Designing an antibody against a bacterial DUF2442 protein

The target is a bacterial protein containing a DUF2442 domain, and the binder is an antibody Fv.

Target sequence: MKWDVINVKSIAPLALQVQFADGTVGKVIFESSHLTGVFEALKNPVTFNQFHIDNVAVAWPGDIDLAPDAMYAQIKSHGEWVLR

Starting design: VH: DVQLQESGPSLVKPSQTLSLTCSVTGDSKTDEPWSWIRKFPGNRLEYMGYVNKDGIANYNPSLKSRISITRDTSKNQYYLDLNSVTTEDTATYYCANGNLYYWGQGTLVTVSA VL: DIVLTQSPATLSVTPGNSVSLSCRASQSIDDHLHWYQQKSHESPRLLIKYASKLFSGIPSRFRGRGRGTRFRLSINSVETEDFGMYFCQQAYTLPFTFGGGTKLEIK

The two are predicted to dock like this:
């Protein structure tokens, strides 16, 4: 799929750069105040740094992941996805 | 309950490698990162680094080239190696989980001739 | 590295009175500030996580506040078991860093 994630790297606290299968590149930015529930763990940079690609999606241990199609749509529309 | 216990020698000679073990028991998760912290005389705390579930470590740049943090998943043990120690490495060494919510009791290591 | 400056270095208080401890960060760390207590010959004990969230099992007389660069820990009606060292720690970026501590002692 065009929105398959093929590369991910950290660019700042709570921020990633992602590359999709079609060559699109964009940023994913997390606002700390909105990381609640199971996502509270991502506020900790030790946990956040465990990001990886699992089955073409950005994921963390503990079954935390981001929908690649939603990410792609936001990045195509705005150049970035800010998770509030 | 998670319980952490540091172990290793209490005295190390200068230029040697300081080696410590953290044993984790209780309801710990094997996929959790584990950290090492030390406290110098005079109450200064220094974060040393962590190792994650895949054995990948991240170190305080102040310690780079001298530090190694590793794990043995089958024993639920985590290890600290600090090379080429000097008297300035005399400190109480703690292991802790990745978010530093739970700390071990600490072990004092003195570096002296 | 993010520098945390704690003040005062020593705070003398009569039990029953209230105190407030200060921690200042060299740059914004949002709410990523933890407070620890360490008594003699004990390991650090987490009191407050993320500036204001009371950790499990910690008495409600402990209260944290702040965001950005300025943070305070308050202890209402200090009890004799509260004497010891208090440290702040930033959890915003690696390496984690700690303040120099405030010693709370009996007046």
């Amino acid at each position: 799929m065009k929105w398959d994630v093929i590369n991910v790297k950290s660019i700042a606290p709570l921020a990633l750069q992602v590359q999709f299968a079609d060559g699109t590149v964009g940023k994913v930015i997390f606002e700390s105040s909105h990381l609640t529930g199971v996502f509270e763990a991502l506020k900790n940079p030790v946990t956040f740094n465990q990001f990886h690609i699992d089955n073409v999606a950005v994921a963390w241990p503990g079954d935390i992941d981001l929908a690649p199609d939603a990410m792609y749509a936001q990045i195509k529309s705005h150049g970035e996805w800010v998770l509030r | 309950d998670v319980q952490l216990q540091e172990s290793g020698p209490s005295l190390v000679k200068p230029s040697q490698t300081l080696s410590l073990t953290c044993s984790v028991t209780g309801d710990s998760k094997t996929d959790e990162p584990w950290s090492w912290i030390r406290k110098f005389p005079g109450n200064r705390l220094e974060y040393m680094g962590y190792v994650n579930k895949d054995g990948i470590a991240n170190y305080n740049p102040s310690l780079k080239s001298r530090i190694s943090i590793t794990r043995d998943t089958s024993k639920n043990q985590y290890y600290l190696d600090l090379n080429s120690v000097t008297t300035e490495d005399t400190a109480t060494y703690y292991c802790a989980n990745g978010n530093l919510y739970y700390w071990g009791q600490g072990t004092l290591v003195t570096v002296s001739a | 590295d993010i520098v945390l400056t704690q003040s005062p270095a020593t705070l003398s208080v009569t039990p029953g009175n209230s105190v407030s401890l200060s921690c200042r960060a060299s740059q914004s760390i949002d709410d990523h500030l933890h407070w620890y207590q360490q008594k003699s010959h004990e390991s650090p004990r987490l009191l407050i996580k993320y500036a204001s969230k009371l950790f499990s099992g910690i008495p409600s007389r402990f209260r944290g506040r702040g965001r950005g660069t300025r943070f305070r820990l308050s202890i209402n009606s200090v009890e004799t078991e509260d004497f010891g060292m208090y440290f702040c720690q930033q959890a915003y970026t690696l390496p984690f860093t700690f303040g120099g501590g405030t010693k709370l002692e009996i007046k």

Numbering runs sequentially along each chain. The target site centers on a largely helical stretch from E40 to Q50, flanked by S32 and the region around P13. At the start, the heavy-chain loops meet target V46 and Q50, while the light-chain loops meet target P13, S32, E40, K43, P45 and V46. All structures and binding effects here are computed, not measured.

Q: Would the binder hold the target more firmly with heavy-chain D to E at position 31, light-chain Y to G at 50 and light-chain F to P at 96?

A: No, far less firmly, the prediction says, and no reliable pose emerges. Heavy-chain D31 only grazes the target, but light-chain Y50 rests against target K43 and F96 against target P45 and V46. Losing both aromatic rings may be the main cost.

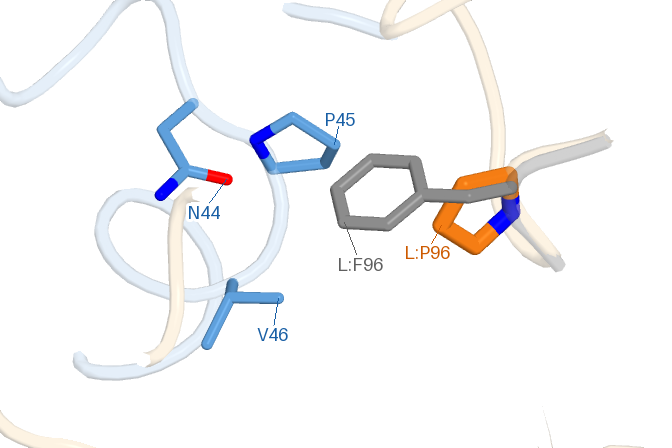
Light-chain F to P at 96, overlaid on the earlier pose by target N44, P45 and V46, with the old side chain gray, the new orange and the target blue. Only one of the repeated predictions is pictured each time, with dashes for its possible hydrogen bonds; the description keeps to bonds found in a majority of the models.

Q: Do heavy-chain Y to I at position 50 and light-chain L to S at 94 help or harm binding?

A: They harm predicted binding greatly, leaving the pose uncertain. The tyrosine lies against target V46 and the leucine against target P45. Smaller replacements probably cover this nonpolar patch poorly.

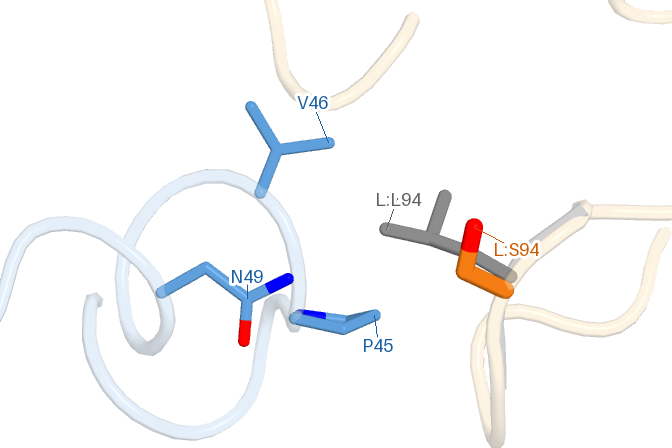
Light-chain L to S at 94, overlaid on the earlier pose by target P45, V46 and N49.

Q: Would you expect heavy-chain P to G at position 33, heavy-chain Y to F at 50 and light-chain L to I at 94 to help engage the target?

A: No, they should hinder engagement severely, and no dependable pose is found. Glycine removes the ring that touches target V46 and Q50. The other changes, beside target V46 and P45, look mild, but their effects cannot be separated.

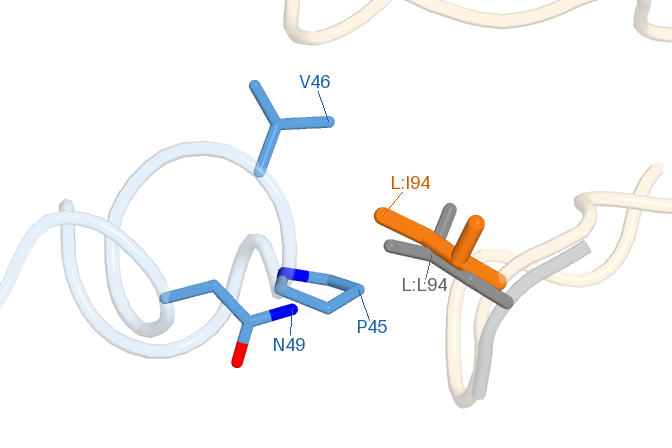
Light-chain L to I at 94, with target P45, V46 and N49.

Q: Would you keep or drop heavy-chain P to I at position 33 with heavy-chain G to P at 98?

A: Keep them; predicted binding improves, and this becomes the working design. I33 retains the contacts with target V46 and Q50, while P98 presses against V46, which glycine hardly reached. Heavy-chain Y50 and N52 gain hydrogen bonds to target Q50, although light-chain H32 leaves target S32. Fuller burial of the valine plausibly contributes.

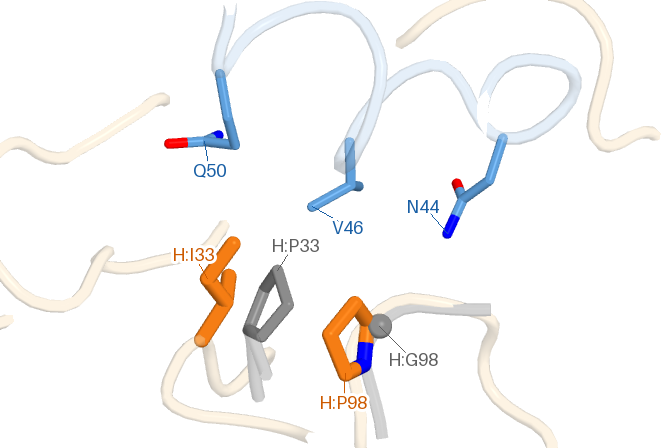
Heavy-chain P to I at 33 and G to P at 98, with target N44, V46 and Q50.

Q: Would the grip be firmer with light-chain Y to E at position 50, L to Q at 94 and F to I at 96?

A: No, it is predicted to be much weaker, with no trustworthy pose. Glutamate could in principle pair with target K43, but it gives up the ring lying against that lysine. Meanwhile, the cover over target P45 and V46 becomes more polar at 94 and smaller at 96.

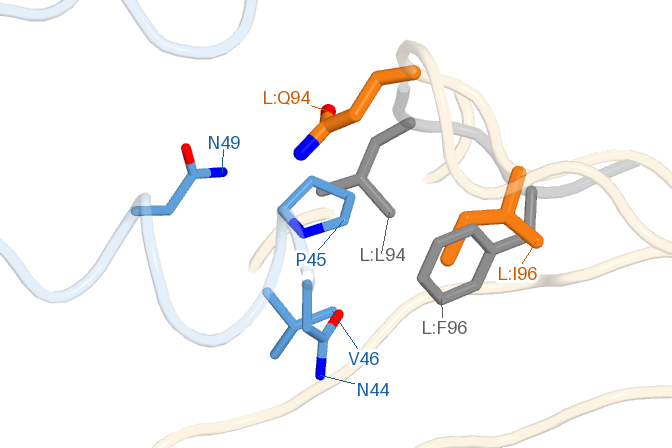
Light-chain L to Q at 94 and F to I at 96, overlaid on the earlier pose by target N44, P45 and V46.

Q: Does light-chain T to W at position 93 help or harm?

A: It helps in the model and joins the working design. Threonine only brushes target P13 and P45, whereas tryptophan settles against target A12 and P13. Its broad ring likely buries nonpolar surface that threonine leaves exposed.

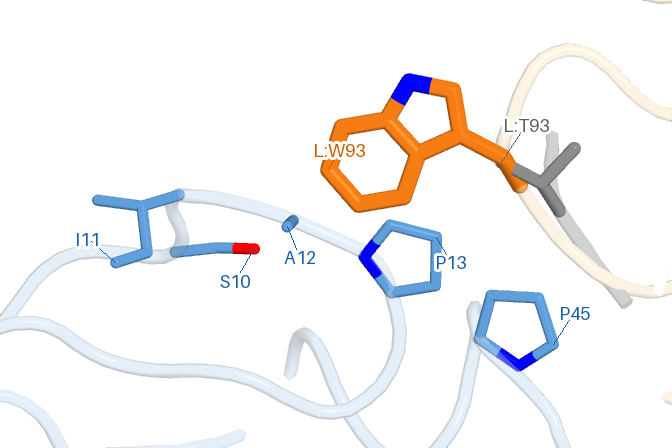
Light-chain T to W at 93, with target A12, P13 and P45.

Q: Should heavy-chain Y to E at position 50, light-chain K to Q at 53 and light-chain Y to W at 92 aid engagement?

A: No, they are expected to hinder it badly, and the pose is unresolved. Removing K53 should ease repulsion from target K43. However, glutamate puts a charge where tyrosine covers target V46 and bonds to Q50, and tryptophan may fit differently against target P13.

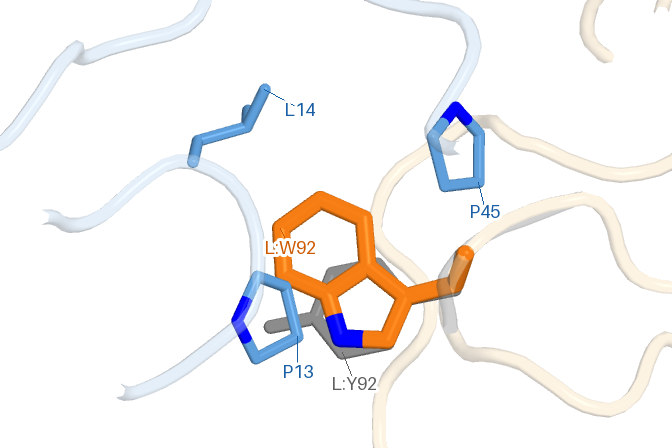
Light-chain Y to W at 92, overlaid on the earlier pose by target P13, L14 and P45.

Q: Would you keep or drop heavy-chain W to L at position 34, heavy-chain N to D at 99 and light-chain F to L at 96?

A: Keep them; computed binding improves, and all three enter the working design. D99 accepts a hydrogen bond from target N44, which asparagine scarcely touched. L96 holds target P45 but releases V46, and position 34 has no steady contact either way. Heavy-chain Y50 now also bonds to target N49, light-chain H32 bonds to the backbone of target K43, and light-chain L94 trades target V46 for N49. The added polar pairings may explain the gain, though no single change can claim it.

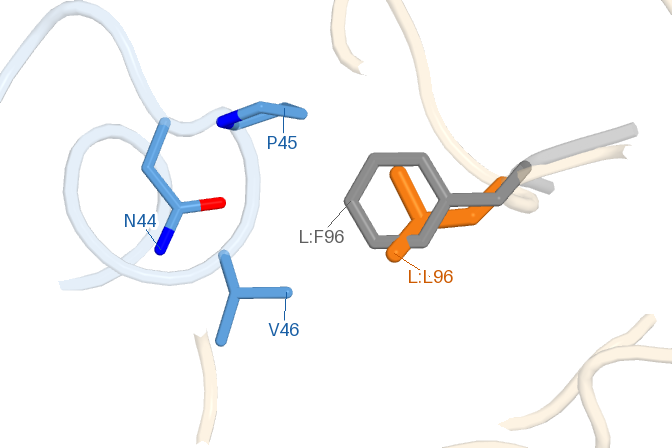
Light-chain F to L at 96, with target N44, P45 and V46.

Q: Would the binder hold on more firmly with heavy-chain Y to L at position 50 and N to Q at 58?

A: No, far less firmly, by prediction. Leucine still touches target V46 but has no hydroxyl to bond with target N49 and Q50. Q58 gains a bond to the N49 backbone, apparently too little to compensate. Light-chain H32 also loses its bond to target K43, and light-chain L96 slips off target P45.

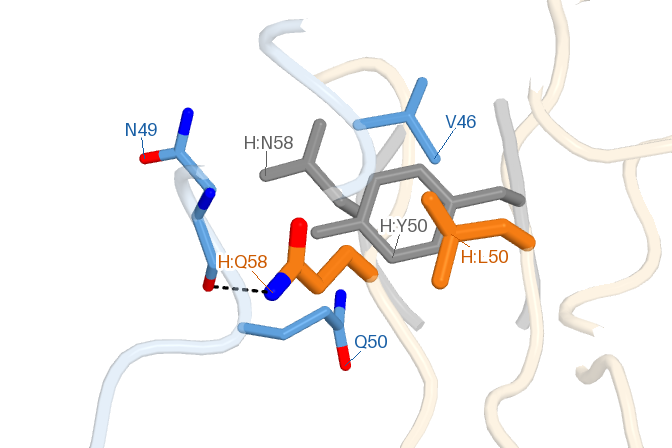
Heavy-chain Y to L at 50 and N to Q at 58, with target V46, N49 and Q50.

Q: Do heavy-chain Y to I at position 50, light-chain D to W at 31 and light-chain Y to D at 50 help or harm?

A: They do great harm in the model, which finds no convincing pose. Target K43 loses both its salt-bridge partner and its neighboring tyrosine, while target N49 and Q50 lose the heavy-chain hydroxyl. The new aspartate does not rescue the combination.

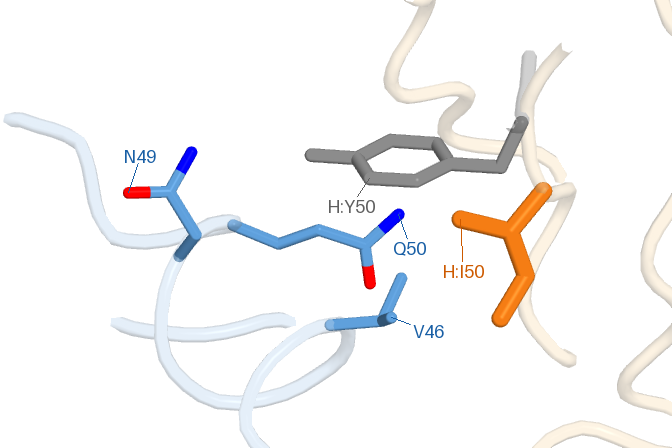
Heavy-chain Y to I at 50, with target V46, N49 and Q50.

Q: Would you expect light-chain Y to R at position 50 to help engagement?

A: No, this change alone should hinder it severely, and the pose becomes unreliable. Arginine removes the ring against target K43 and probably repels the lysine. Since variants with glycine or acids here also fare poorly, the ring itself may matter as well as charge.

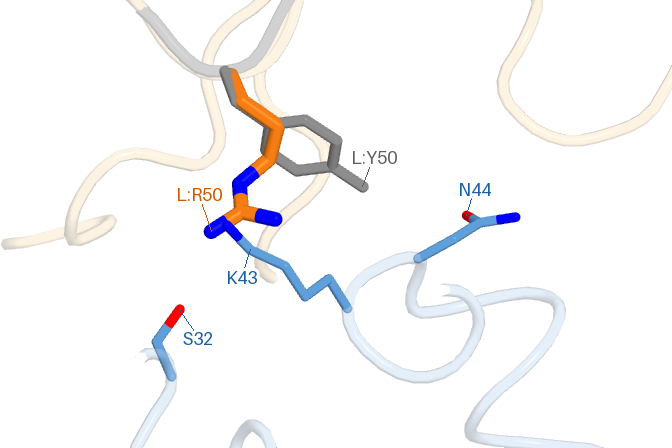
Light-chain Y to R at 50, overlaid on the earlier pose by target S32, K43 and N44.

Q: Would you keep or drop heavy-chain Y to L at position 50, heavy-chain P to N at 98 and light-chain Y to F at 92?

A: Drop them; predicted binding suffers heavily, with no settled pose. Both heavy-chain residues touching target V46 are replaced, and the hydroxyl serving target N49 and Q50 goes. Phenylalanine preserves a ring for target P13, so it seems the least likely cause.

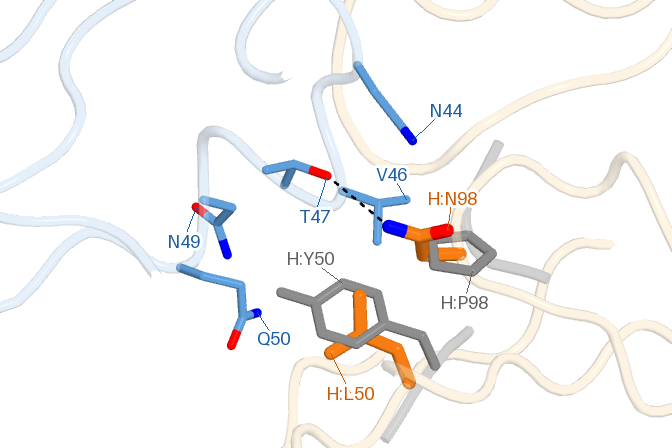
Heavy-chain Y to L at 50 and P to N at 98, with target N44, V46, N49 and Q50.

Q: Would the hold be firmer with heavy-chain Y to L at position 50, light-chain D to E at 31 and light-chain W to Y at 93?

A: No, it is modeled as much weaker. Y93 still meets target A12 and P13, but L50 keeps only the target V46 contact, without the hydrogen bonds. E31 loses the salt bridge to target K43 despite keeping its charge, suggesting that length matters. Heavy-chain P98 and light-chain L96 also come away from target V46 and P45, respectively.

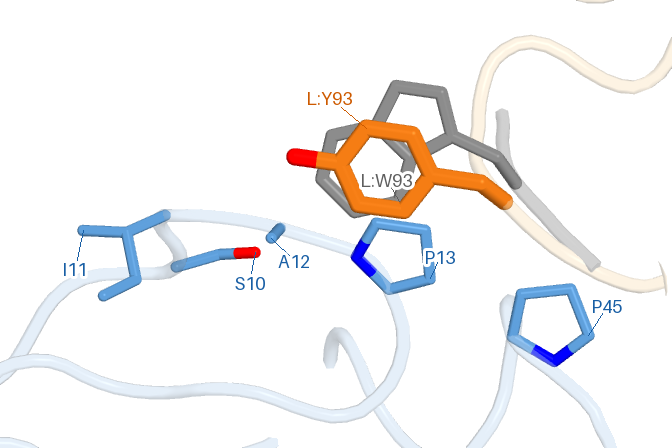
Light-chain W to Y at 93, with target A12, P13 and P45.

Q: Do heavy-chain Y to L at position 50 and N to S at 52 help or harm?

A: They harm computed binding greatly, and no credible pose remains. Both original residues hydrogen-bond to target Q50. Leucine cannot, and serine may be too short.

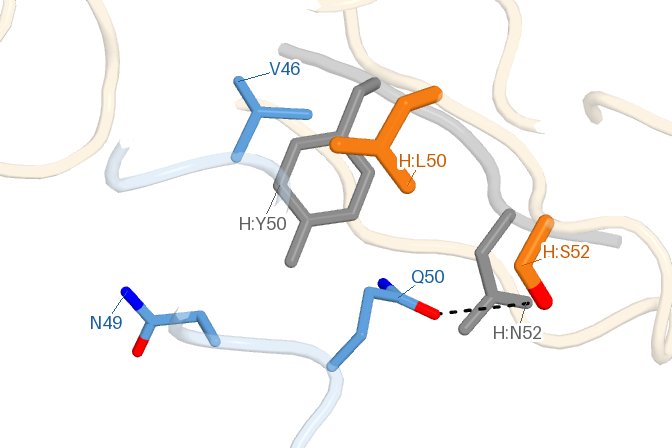
Heavy-chain Y to L at 50 and N to S at 52, with target V46, N49 and Q50.

Q: Should light-chain D to K at position 31 help the binder engage?

A: No, it is predicted to hinder engagement sharply, leaving the pose in doubt. Aspartate forms a salt bridge with target K43, so lysine likely turns attraction into repulsion.

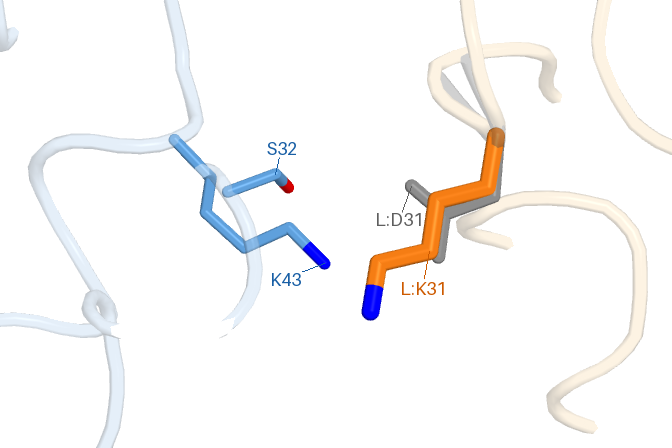
Light-chain D to K at 31, overlaid on the earlier pose by target S32 and K43.

Q: Would you keep or drop light-chain L to A at position 96?

A: Drop it; predicted binding suffers. Leucine reaches target P45, whereas alanine makes no steady contact, presumably because it is too short.

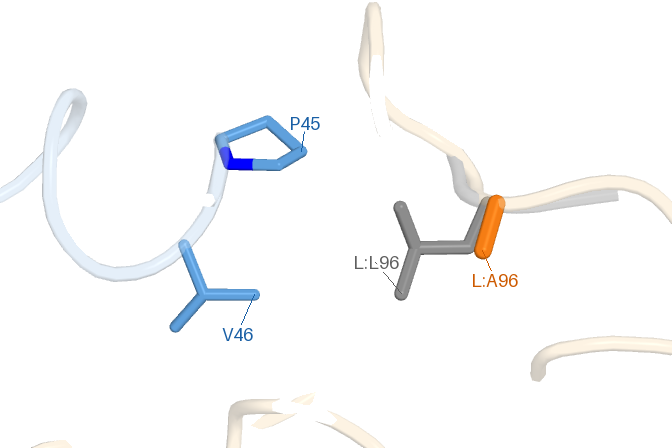
Light-chain L to A at 96, with target P45 and V46.

The best design overall carries heavy-chain I33, L34, P98 and D99 with light-chain W93 and L96. Its predicted binding is far better than the starting design's, and the modeled interface is moderately confident.

Final design: VH: DVQLQESGPSLVKPSQTLSLTCSVTGDSKTDEILSWIRKFPGNRLEYMGYVNKDGIANYNPSLKSRISITRDTSKNQYYLDLNSVTTEDTATYYCANPDLYYWGQGTLVTVSA VL: DIVLTQSPATLSVTPGNSVSLSCRASQSIDDHLHWYQQKSHESPRLLIKYASKLFSGIPSRFRGRGRGTRFRLSINSVETEDFGMYFCQQAYWLPLTFGGGTKLEIK

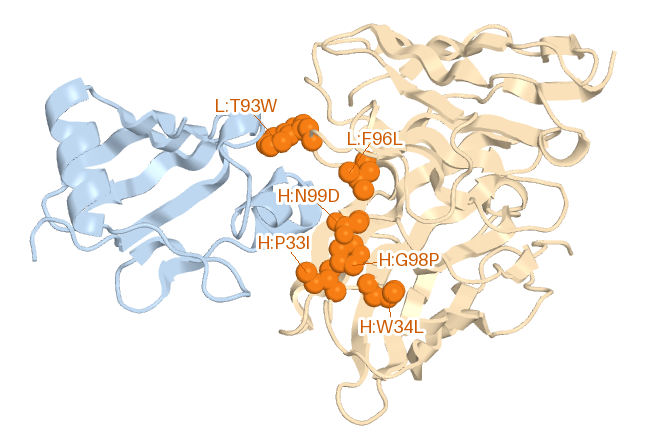
The whole final complex, with the target pale blue, the binder pale orange and side chains that differ from the start as orange spheres.

The predictions favor nonpolar cover for the target's nonpolar patches: light-chain Y92 and W93 at P13, with W93 also reaching A12, light-chain L94 and L96 at P45, and heavy-chain Y50 and P98 at V46. The target's amides suit hydrogen-bond partners: heavy-chain D99 for N44, Y50 for N49 and Q50, and N52 for Q50, with I33 resting alongside. Target K43 is best served by a short acid at light-chain 31, a tyrosine at light-chain 50 and a backbone bond from light-chain H32.

They argue against positive charge at light-chain 31 or 50 and against shrinking light-chain 96 to alanine. They also favor keeping heavy-chain Y50, since every design replacing it fares far worse, although it is never changed alone.